Mutations in a minibinder against an anti-sigma factor antagonist

The target was an anti-sigma factor antagonist from Nocardiaceae.

Target sequence: MSDSDAVSGGATPFGSQGFEIAVAWNGRIVVLSVFGSLDMVSAPQLSESILNALANKPAAIIVDLTGVEFLASAGMTVLVAANEQAKESVPFGVVADGPAIGRPMKMVGLDKELTMYSTVDAALAAMSAA

Starting binder sequence: SEPLSEEEERELERLLARFIDAYIRYEESGDEEALAEIERLAFEIEERFLGKARAAYRRLREAARRRGVDPELVVFFFMGAALKVALERRLARR

Folding the sequences together gives this model.
């Protein structure tokens, strides 16, 4: 989908569509904030960003899904794989809540595989106390 | 995500109909063959409709409603089945 200058009000699709990851450091804790659709096409980008973050030897890593509009099972696969890679070296947490993202993850049982938080602030508080 | 072509739409509908048939059989009887088919179909649909998962989940909800089954539970079961197969394949590769 191409973006172009809007001619008819705010109805035209300009600006963002698609997948983005914003990286922010809170002290030695890295937060990867994910936006857009997390599916089979975009999941490799998240996997790469997590691996890059781990290479910087953070004290903890948080994957923030609050900006995700759509989650497919391929995105869940990447989160499980990343948790397995991280758990031998750093705490790993996922922020997901609500009916579109958090509930599907809990219904398929990911809350038994991953440490999940409902907000980034809760994840940061927990990771800082450890 | 890109729209589906007419051929992709027909193929997706055919696969989803088979998935829901197997889901109903499993819910009624716990049939192991139905569960295996559910898992195979869920993973196949995810692979074949790369980048079109949103459309596939929407169509699945629509098909579930037409068959009188809970669309949210069917989608969760689909996602869990696809996830299970993907993780099993990952472990097999080591």
């Amino acid at each position: 989908m191409s973006d172009s200058d809007a001619v008819s009000g705010g109805a035209t699709p300009f600006g963002s569509q698609g997948f983005e990851i914003a990286v922010a450091w809170n002290g030695r804790i890295v937060v990867l904030s994910v936006f857009g659709s997390l599916d089979m096409v975009s999941a490799p980008q998240l996997s790469e960003s997590i691996l890059n973050a781990l290479a910087n030897k953070p004290a903890a890593i948080i994957v923030d899904l609050t900006g995700v509009e759509f989650l497919a099972s391929a995105g869940m696969t990447v989160l499980v794989a990343a948790n397995e890679q991280a758990k031998e070296s750093v705490p790993f947490g996922v922020v997901a809540d609500g009916p579109a993202i958090g509930r599907p993850m809990k219904m398929v049982g990911l809350d038994k595989e991953l440490t999940m938080y409902s907000t980034v602030d809760a994840a940061l508080a927990a990771m800082s106390a450890a | 995500s890109e729209p589906l072509s007419e051929e992709e739409e027909r193929e997706l509908e055919r696969l989803l109909a088979r998935f829901i048939d197997a889901y109903i059989r499993y819910e009624e009887s716990g049939d192991e063959e139905a569960l295996a088919e559910i898992e195979r179909l869920a993973f196949e649909i995810e692979e074949r409709f790369l980048g079109k998962a949103r459309a596939a989940y929407r169509r699945l909800r629509e098909a579930a409603r037409r068959r009188g089954v809970d669309p949210e539970l069917v989608v969760f079961f689909f996602m869990g089945a696809a996830l299970k197969v993907a993780l099993e394949r990952r472990l097999a590769r080591r």

All structures and outcomes described here were computational predictions of the binding interface, not measurements.

Candidate 1. The binder received phenylalanine in place of both Leu73 and Leu83, in helix 4. Leu73 had only grazed the target's Met107, whereas Leu83 had rested against its Met76, Thr77 and Leu110. With these mutations, predicted binding fell sharply, and the starting design remained the incumbent, or best so far. Phe73 found no steady partner. Phe83 added the target's Val80, but the binder's Leu87 lost contact with Thr77, suggesting that the ring crowded its neighbor. Neither mutation was tested alone.

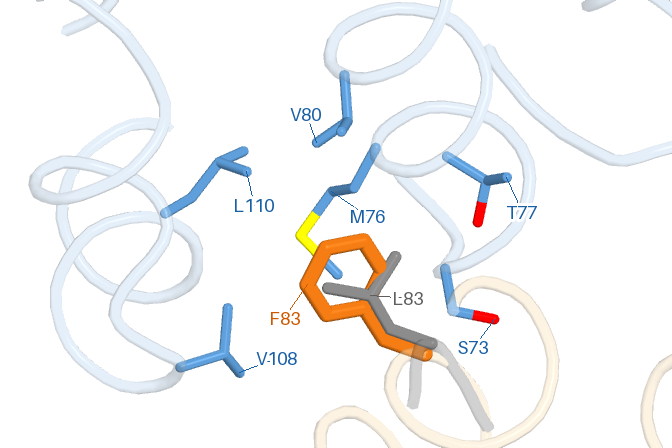
Phenylalanine (orange) in place of the binder's Leu83 (gray), with target residues including Met76, Thr77, Val80 and Leu110 in blue. Each close-up shows one of several predicted models, with close polar atoms joined by dashes; some don't hold up in repeat predictions, and the text doesn't count them.

Candidate 2. Proline went in place of Leu50, in the binder's loop before helix 3, and glycine in place of Ala86, in helix 4. Leu50 had lain against the target's Met40 and Val41, and Ala86 had brushed its Thr77. The resulting binder was predicted to grip far more firmly, and both mutations were carried forward. Pro50 touched only Met40, and Gly86 still scarcely reached Thr77, so the contacts did not explain the gain. Proline may have stiffened the loop, although the effects of the two mutations could not be separated.

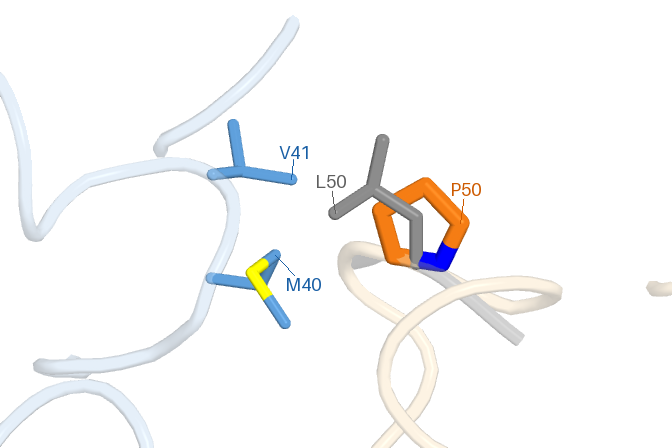
Proline in place of the binder's Leu50, beside target residues Met40 and Val41.

Candidate 3. This binder had serine in place of Tyr57, in helix 3, and tyrosine in place of Leu87, in helix 4. Tyr57 had covered the target's Phe70 and Ala72 and hydrogen-bonded to its Ser73 backbone, while Leu87 had met its Thr77 and Val80. The prediction was strongly unfavorable. No binding pose could be assigned with confidence. Serine was probably too short to do the ring's work, though the added bulk at position 87 may also have mattered.

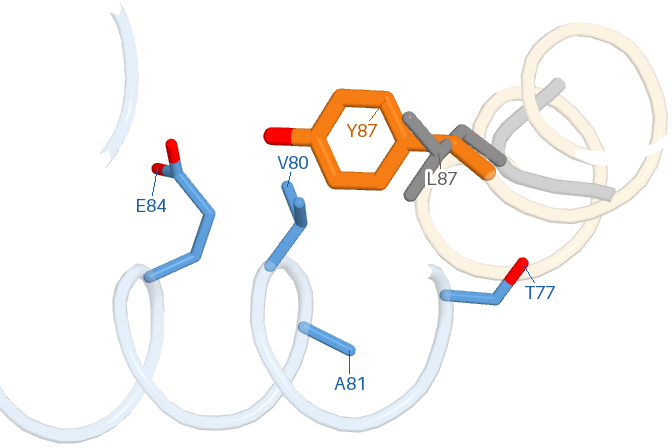
Tyrosine in place of the binder's Leu87, overlaid on the incumbent's pose near target residues Thr77, Val80, Ala81 and Glu84.

Candidate 4. Tyrosine was put in place of the binder's Ala82, a helix 4 residue just within reach of the target's Ser73. Computed binding went down. The ring reached the target's Met40, Ser73 and Ala74, and the binder's Met79 also gained Ser73, but its Leu87 lost the target's Thr77. The extra contacts may have come at the expense of how well the helix was seated.

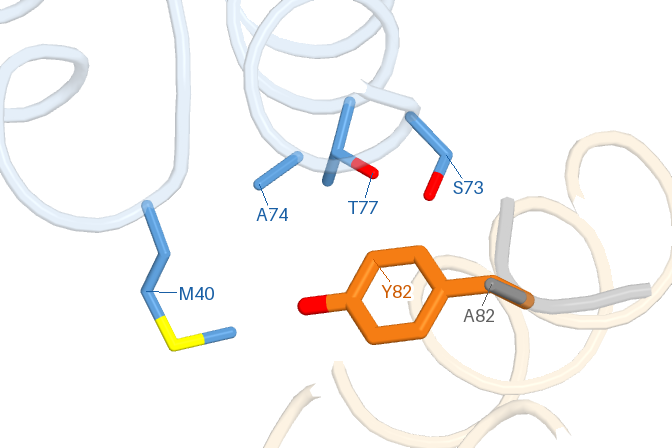
Tyrosine in place of the binder's Ala82, with target residues Met40, Ser73, Ala74 and Thr77.

Candidate 5. The mutation was glutamate in place of the binder's Gly86, which had lightly touched the target's Thr77. The modelled grip was less firm than the incumbent's. Glu86 settled against Thr77, where partly shielding a charged group from water may have cost more than the contact repaid.

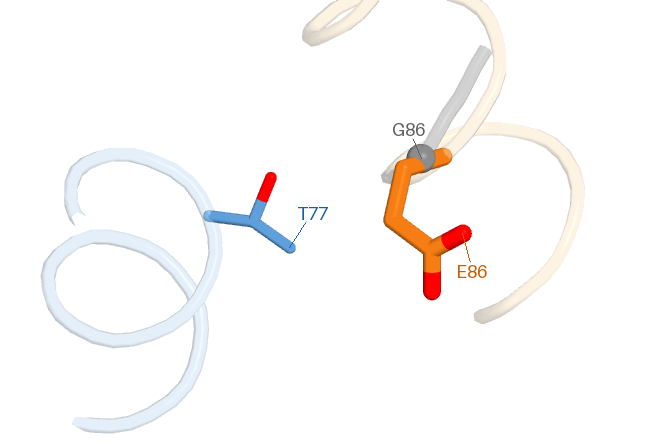
Glutamate in place of the binder's Gly86, next to the target's Thr77.

Candidate 6. Helix 4 of the binder took asparagine in place of Phe76 and isoleucine in place of Ala82. Phe76 had nestled against the target's Arg103, Pro104 and Met107, while Ala82 had grazed its Ser73. The pair was predicted to be highly unfavorable. The binder shifted, bringing Asn76 to the target's Ala100 and Ile82 to its Phe70 and Ala72. Although other contacts formed, the binder's Tyr57 lost its hydrogen bond and its Met79 left the target's Met76. Loss of a hydrophobic anchor at position 76 was a plausible cause, but Ile82 could have contributed.

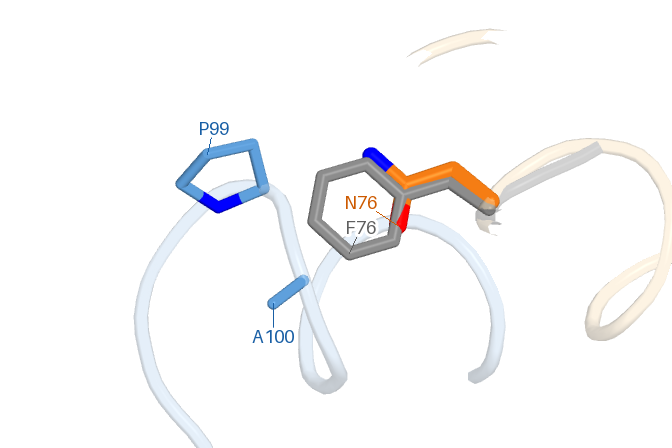
Asparagine in place of the binder's Phe76, near target residues Pro99 and Ala100, with the incumbent overlaid on the new pose.

Candidate 7. The binder carried histidine in place of Glu46, in helix 2, and leucine in place of Arg54, in helix 3. The old residues had hydrogen-bonded to the target's Ser73 and Ser37, respectively. Predicted binding dropped steeply, and no reliable pose emerged. Replacing both polar side chains may have removed bonds that helped to orient the binder.

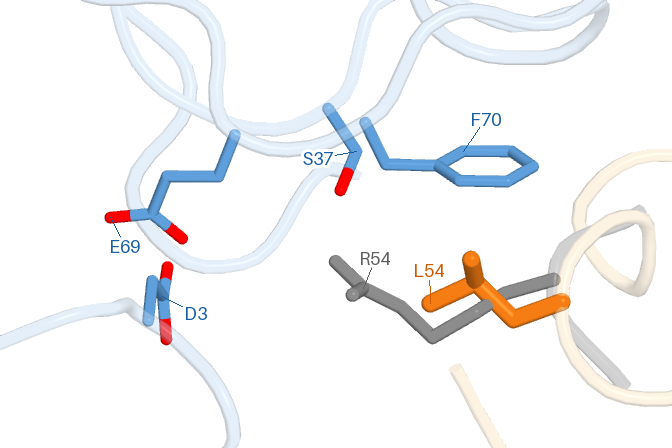
Leucine in place of the binder's Arg54, overlaid on the incumbent's pose near target residues Ser37, Glu69 and Phe70.

Candidate 8. Histidine in place of the binder's Glu46 was combined with tyrosine in place of its loop residue Gly51. Glu46 had bonded to the target's Ser73, and Gly51 had skimmed its Asp39 and Val41. This binder was expected to hold far less firmly than the incumbent. Its placement was too uncertain for contacts to be read, and either a lost hydrogen bond or a crowded loop could have been responsible.

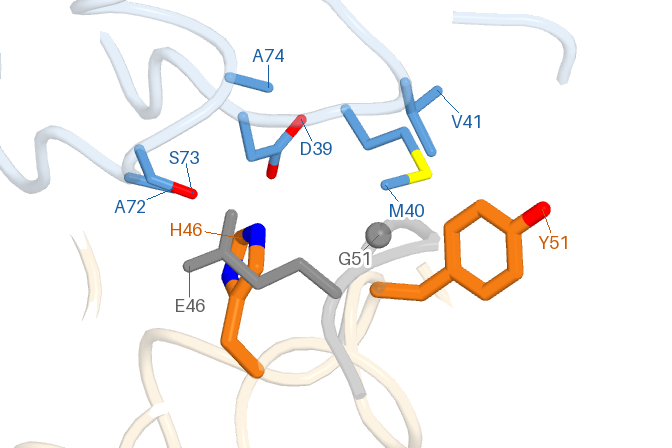
Histidine in place of the binder's Glu46 and tyrosine in place of its Gly51, with target residues including Asp39, Val41 and Ser73.

Candidate 9. Tyrosine in place of the binder's Gly51, at the fringe of the target's Asp39 and Val41, was then tested alone. The computed effect was strongly unfavorable. Tyr51 lay against the target's Phe14 and Val41, so a lack of contact was not the explanation. Glycine permits backbone angles that other residues resist, and the loop may have needed that freedom.

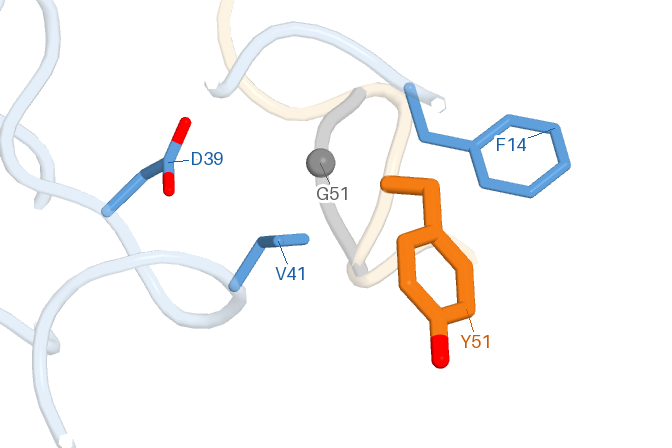
Tyrosine in place of the binder's Gly51, with target residues Phe14, Asp39 and Val41.

Candidate 10. The binder received tryptophan in place of Glu46 and leucine in place of Arg54. Glu46 had bonded to the target's Ser73, while Arg54 had bonded to its Ser37 and leaned on its Phe70. Modelled binding went down greatly, with no dependable pose. As in candidate 7, the loss of polar partners was a possible reason that could not be pinned on either position.

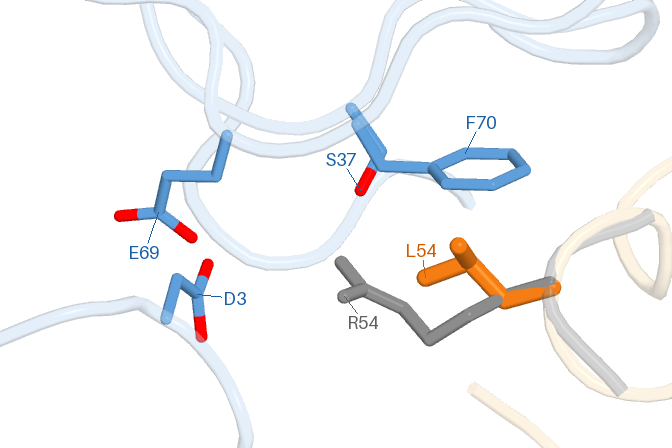
Leucine in place of the binder's Arg54, superimposed on the incumbent's pose beside target residues Asp3, Ser37, Glu69 and Phe70.

Candidate 11. The only mutation was tyrosine in place of the binder's Glu46, the hydrogen-bond partner of the target's Ser73. It yielded a far weaker predicted grip, and the binder could not be placed confidently. A change at position 46 was therefore sufficient for a large loss. Histidine, tryptophan and tyrosine all bear rings, which probably could not mimic a flexible side chain offering a carboxylate to serine.

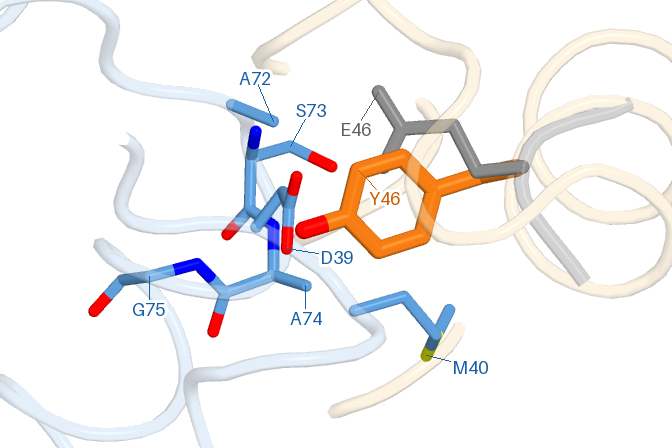
Tyrosine in place of the binder's Glu46, overlaid on the incumbent's pose near target residues Met40, Ala72, Ser73 and Ala74.

Candidate 12. Glutamate went in place of the binder's Ala53, a helix 3 residue that had touched the target's Phe70. The prediction was favorable, and Glu53 joined Pro50 and Gly86 in the incumbent. The longer side chain kept Phe70, reached the target's Ala72 and hydrogen-bonded to its Met40 backbone. These gains apparently outweighed repulsion from the target's nearby Asp39.

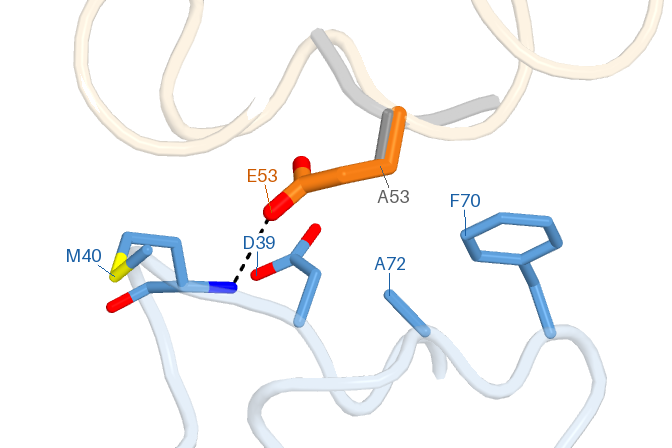
Glutamate in place of the binder's Ala53, with target residues Asp39, Met40, Phe70 and Ala72.

Candidate 13. This binder had phenylalanine in place of Glu53 and asparagine in place of Phe76. Glu53 had engaged the target's Met40 backbone, Phe70 and Ala72, and Phe76 its Arg103, Pro104 and Met107. Predicted binding fell far below the incumbent's. Phe53 met the target's Asp39, Phe70 and Ala72 without the backbone bond, and Asn76 merely brushed its Pro99 and Ala100. The pose shifted, and the binder's Arg54 traded the target's Ser37 and Phe70 for a salt bridge to Glu69. Both Asn76 candidates had moved, which supported an anchoring role for position 76 without proving it.

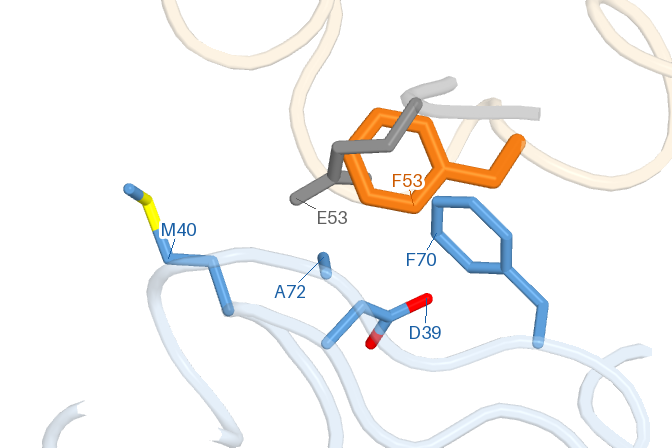
Phenylalanine in place of the binder's Glu53, with target residues Asp39, Met40, Phe70 and Ala72.

Candidate 14. The binder took lysine in place of Arg54 and tyrosine in place of Phe76. Arg54 had contacted the target's Ser37 and Phe70, and Phe76 its Arg103, Pro104 and Met107. The computed grip was about as firm as before, and the incumbent was retained. Lys54 kept Phe70 but lost the Ser37 hydrogen bond, while Tyr76 kept Pro104 and Met107. Conserving a long basic side chain and an aromatic ring seemed sufficient, even without that bond.

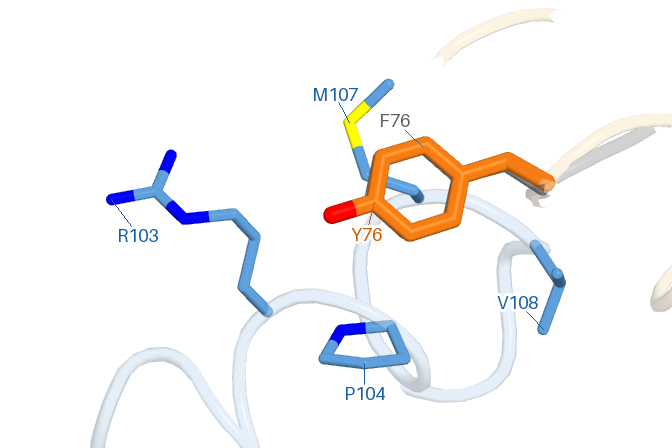
Tyrosine in place of the binder's Phe76, with target residues Arg103, Pro104, Met107 and Val108.

Candidate 15. Helix 4 of the binder received lysine in place of Phe76 and asparagine in place of Leu83. Phe76 had covered the patch around the target's Met107, and Leu83 its Met76, Thr77 and Leu110. The modelled effect was highly unfavorable, and the pose was left unresolved. Charged and polar groups were probably poor partners for these largely nonpolar surfaces, although their separate costs were unknown.

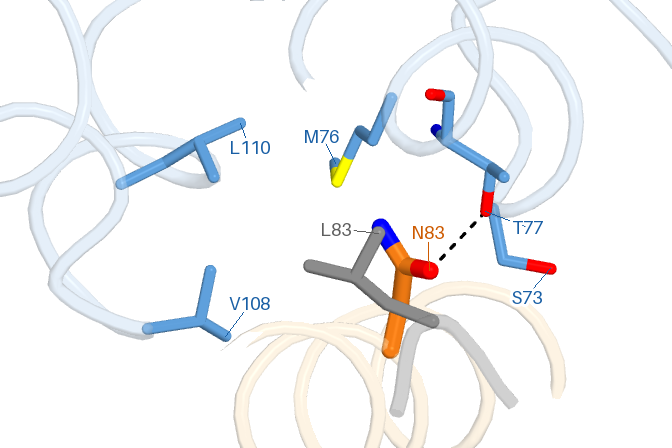
Asparagine in place of the binder's Leu83, with target residues including Met76, Thr77 and Leu110.

Candidate 16. Isoleucine went in place of the binder's Phe76, and asparagine in place of its Gly86. The ring had spanned the target's Arg103, Pro104 and Met107, while the glycine had hardly met its Thr77. Predicted binding stayed about level, and neither mutation was kept. Ile76 retained only Met107, and Asn86 rested against Thr77. Unless the two effects cancelled, position 76 needed hydrophobic bulk more than a ring, and glutamate's penalty at position 86 owed more to its charge or length than to the loss of glycine.

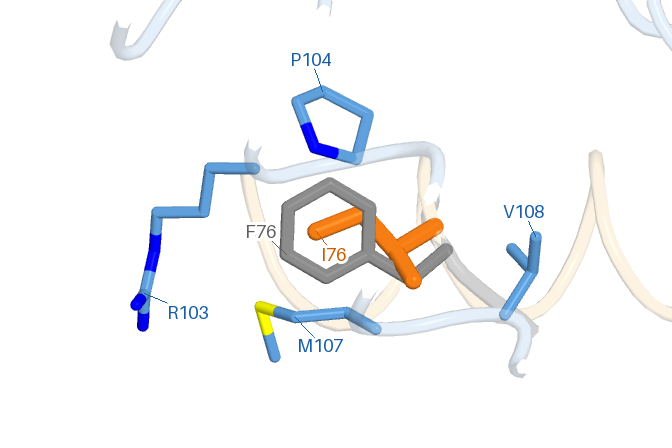
Isoleucine in place of the binder's Phe76, with target residues Arg103, Pro104, Met107 and Val108.

The best design overall was candidate 12, with proline in place of Leu50, glutamate in place of Ala53 and glycine in place of Ala86. Its interface was modelled with confidence, and it was predicted to bind far better than the starting design.

Final binder sequence: SEPLSEEEERELERLLARFIDAYIRYEESGDEEALAEIERLAFEIEERFPGKERAAYRRLREAARRRGVDPELVVFFFMGAALKVGLERRLARR

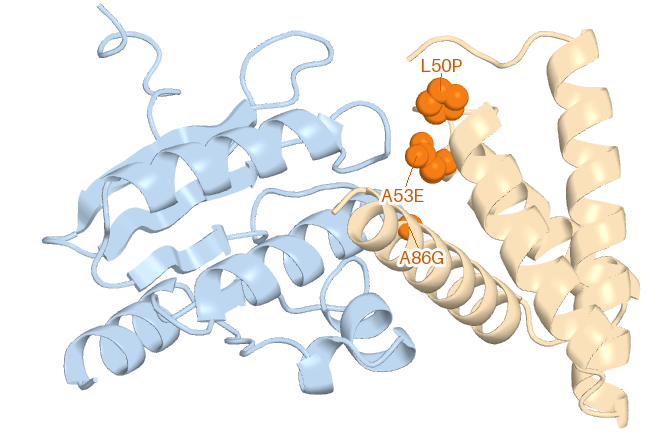
The final complex, with the target in pale blue, the binder in pale orange and the side chains that differ from the start as orange spheres.

The predictions favored a binder that combined hydrogen bonds near the target's loops with hydrophobic packing along its helices. For the bonds, they favored glutamate at binder position 46, facing the target's Ser73, and glutamate at 53, reaching its Met40 backbone. Beside the target's Phe70, the binder's Tyr57 was retained, and position 54 accepted arginine or lysine. The binder's loop did best with glycine at 51 and proline at 50, the latter introduced only together with Gly86. Along helix 4, the favored arrangement placed phenylalanine, tyrosine or isoleucine at 76 against the target's Met107, with leucines at 83 and 87 covering its Met76, Thr77, Val80 and Leu110.

The predictions argued against tyrosine at binder positions 46, 51 and 82 and glutamate at 86, each tested alone. Paired mutations suggested, less directly, avoiding other rings at 46, asparagine or lysine at 76, and the tested replacements for Tyr57, Leu83 and Leu87. Added contact alone was a poor guide, since several larger side chains touched more of the target yet lowered predicted binding.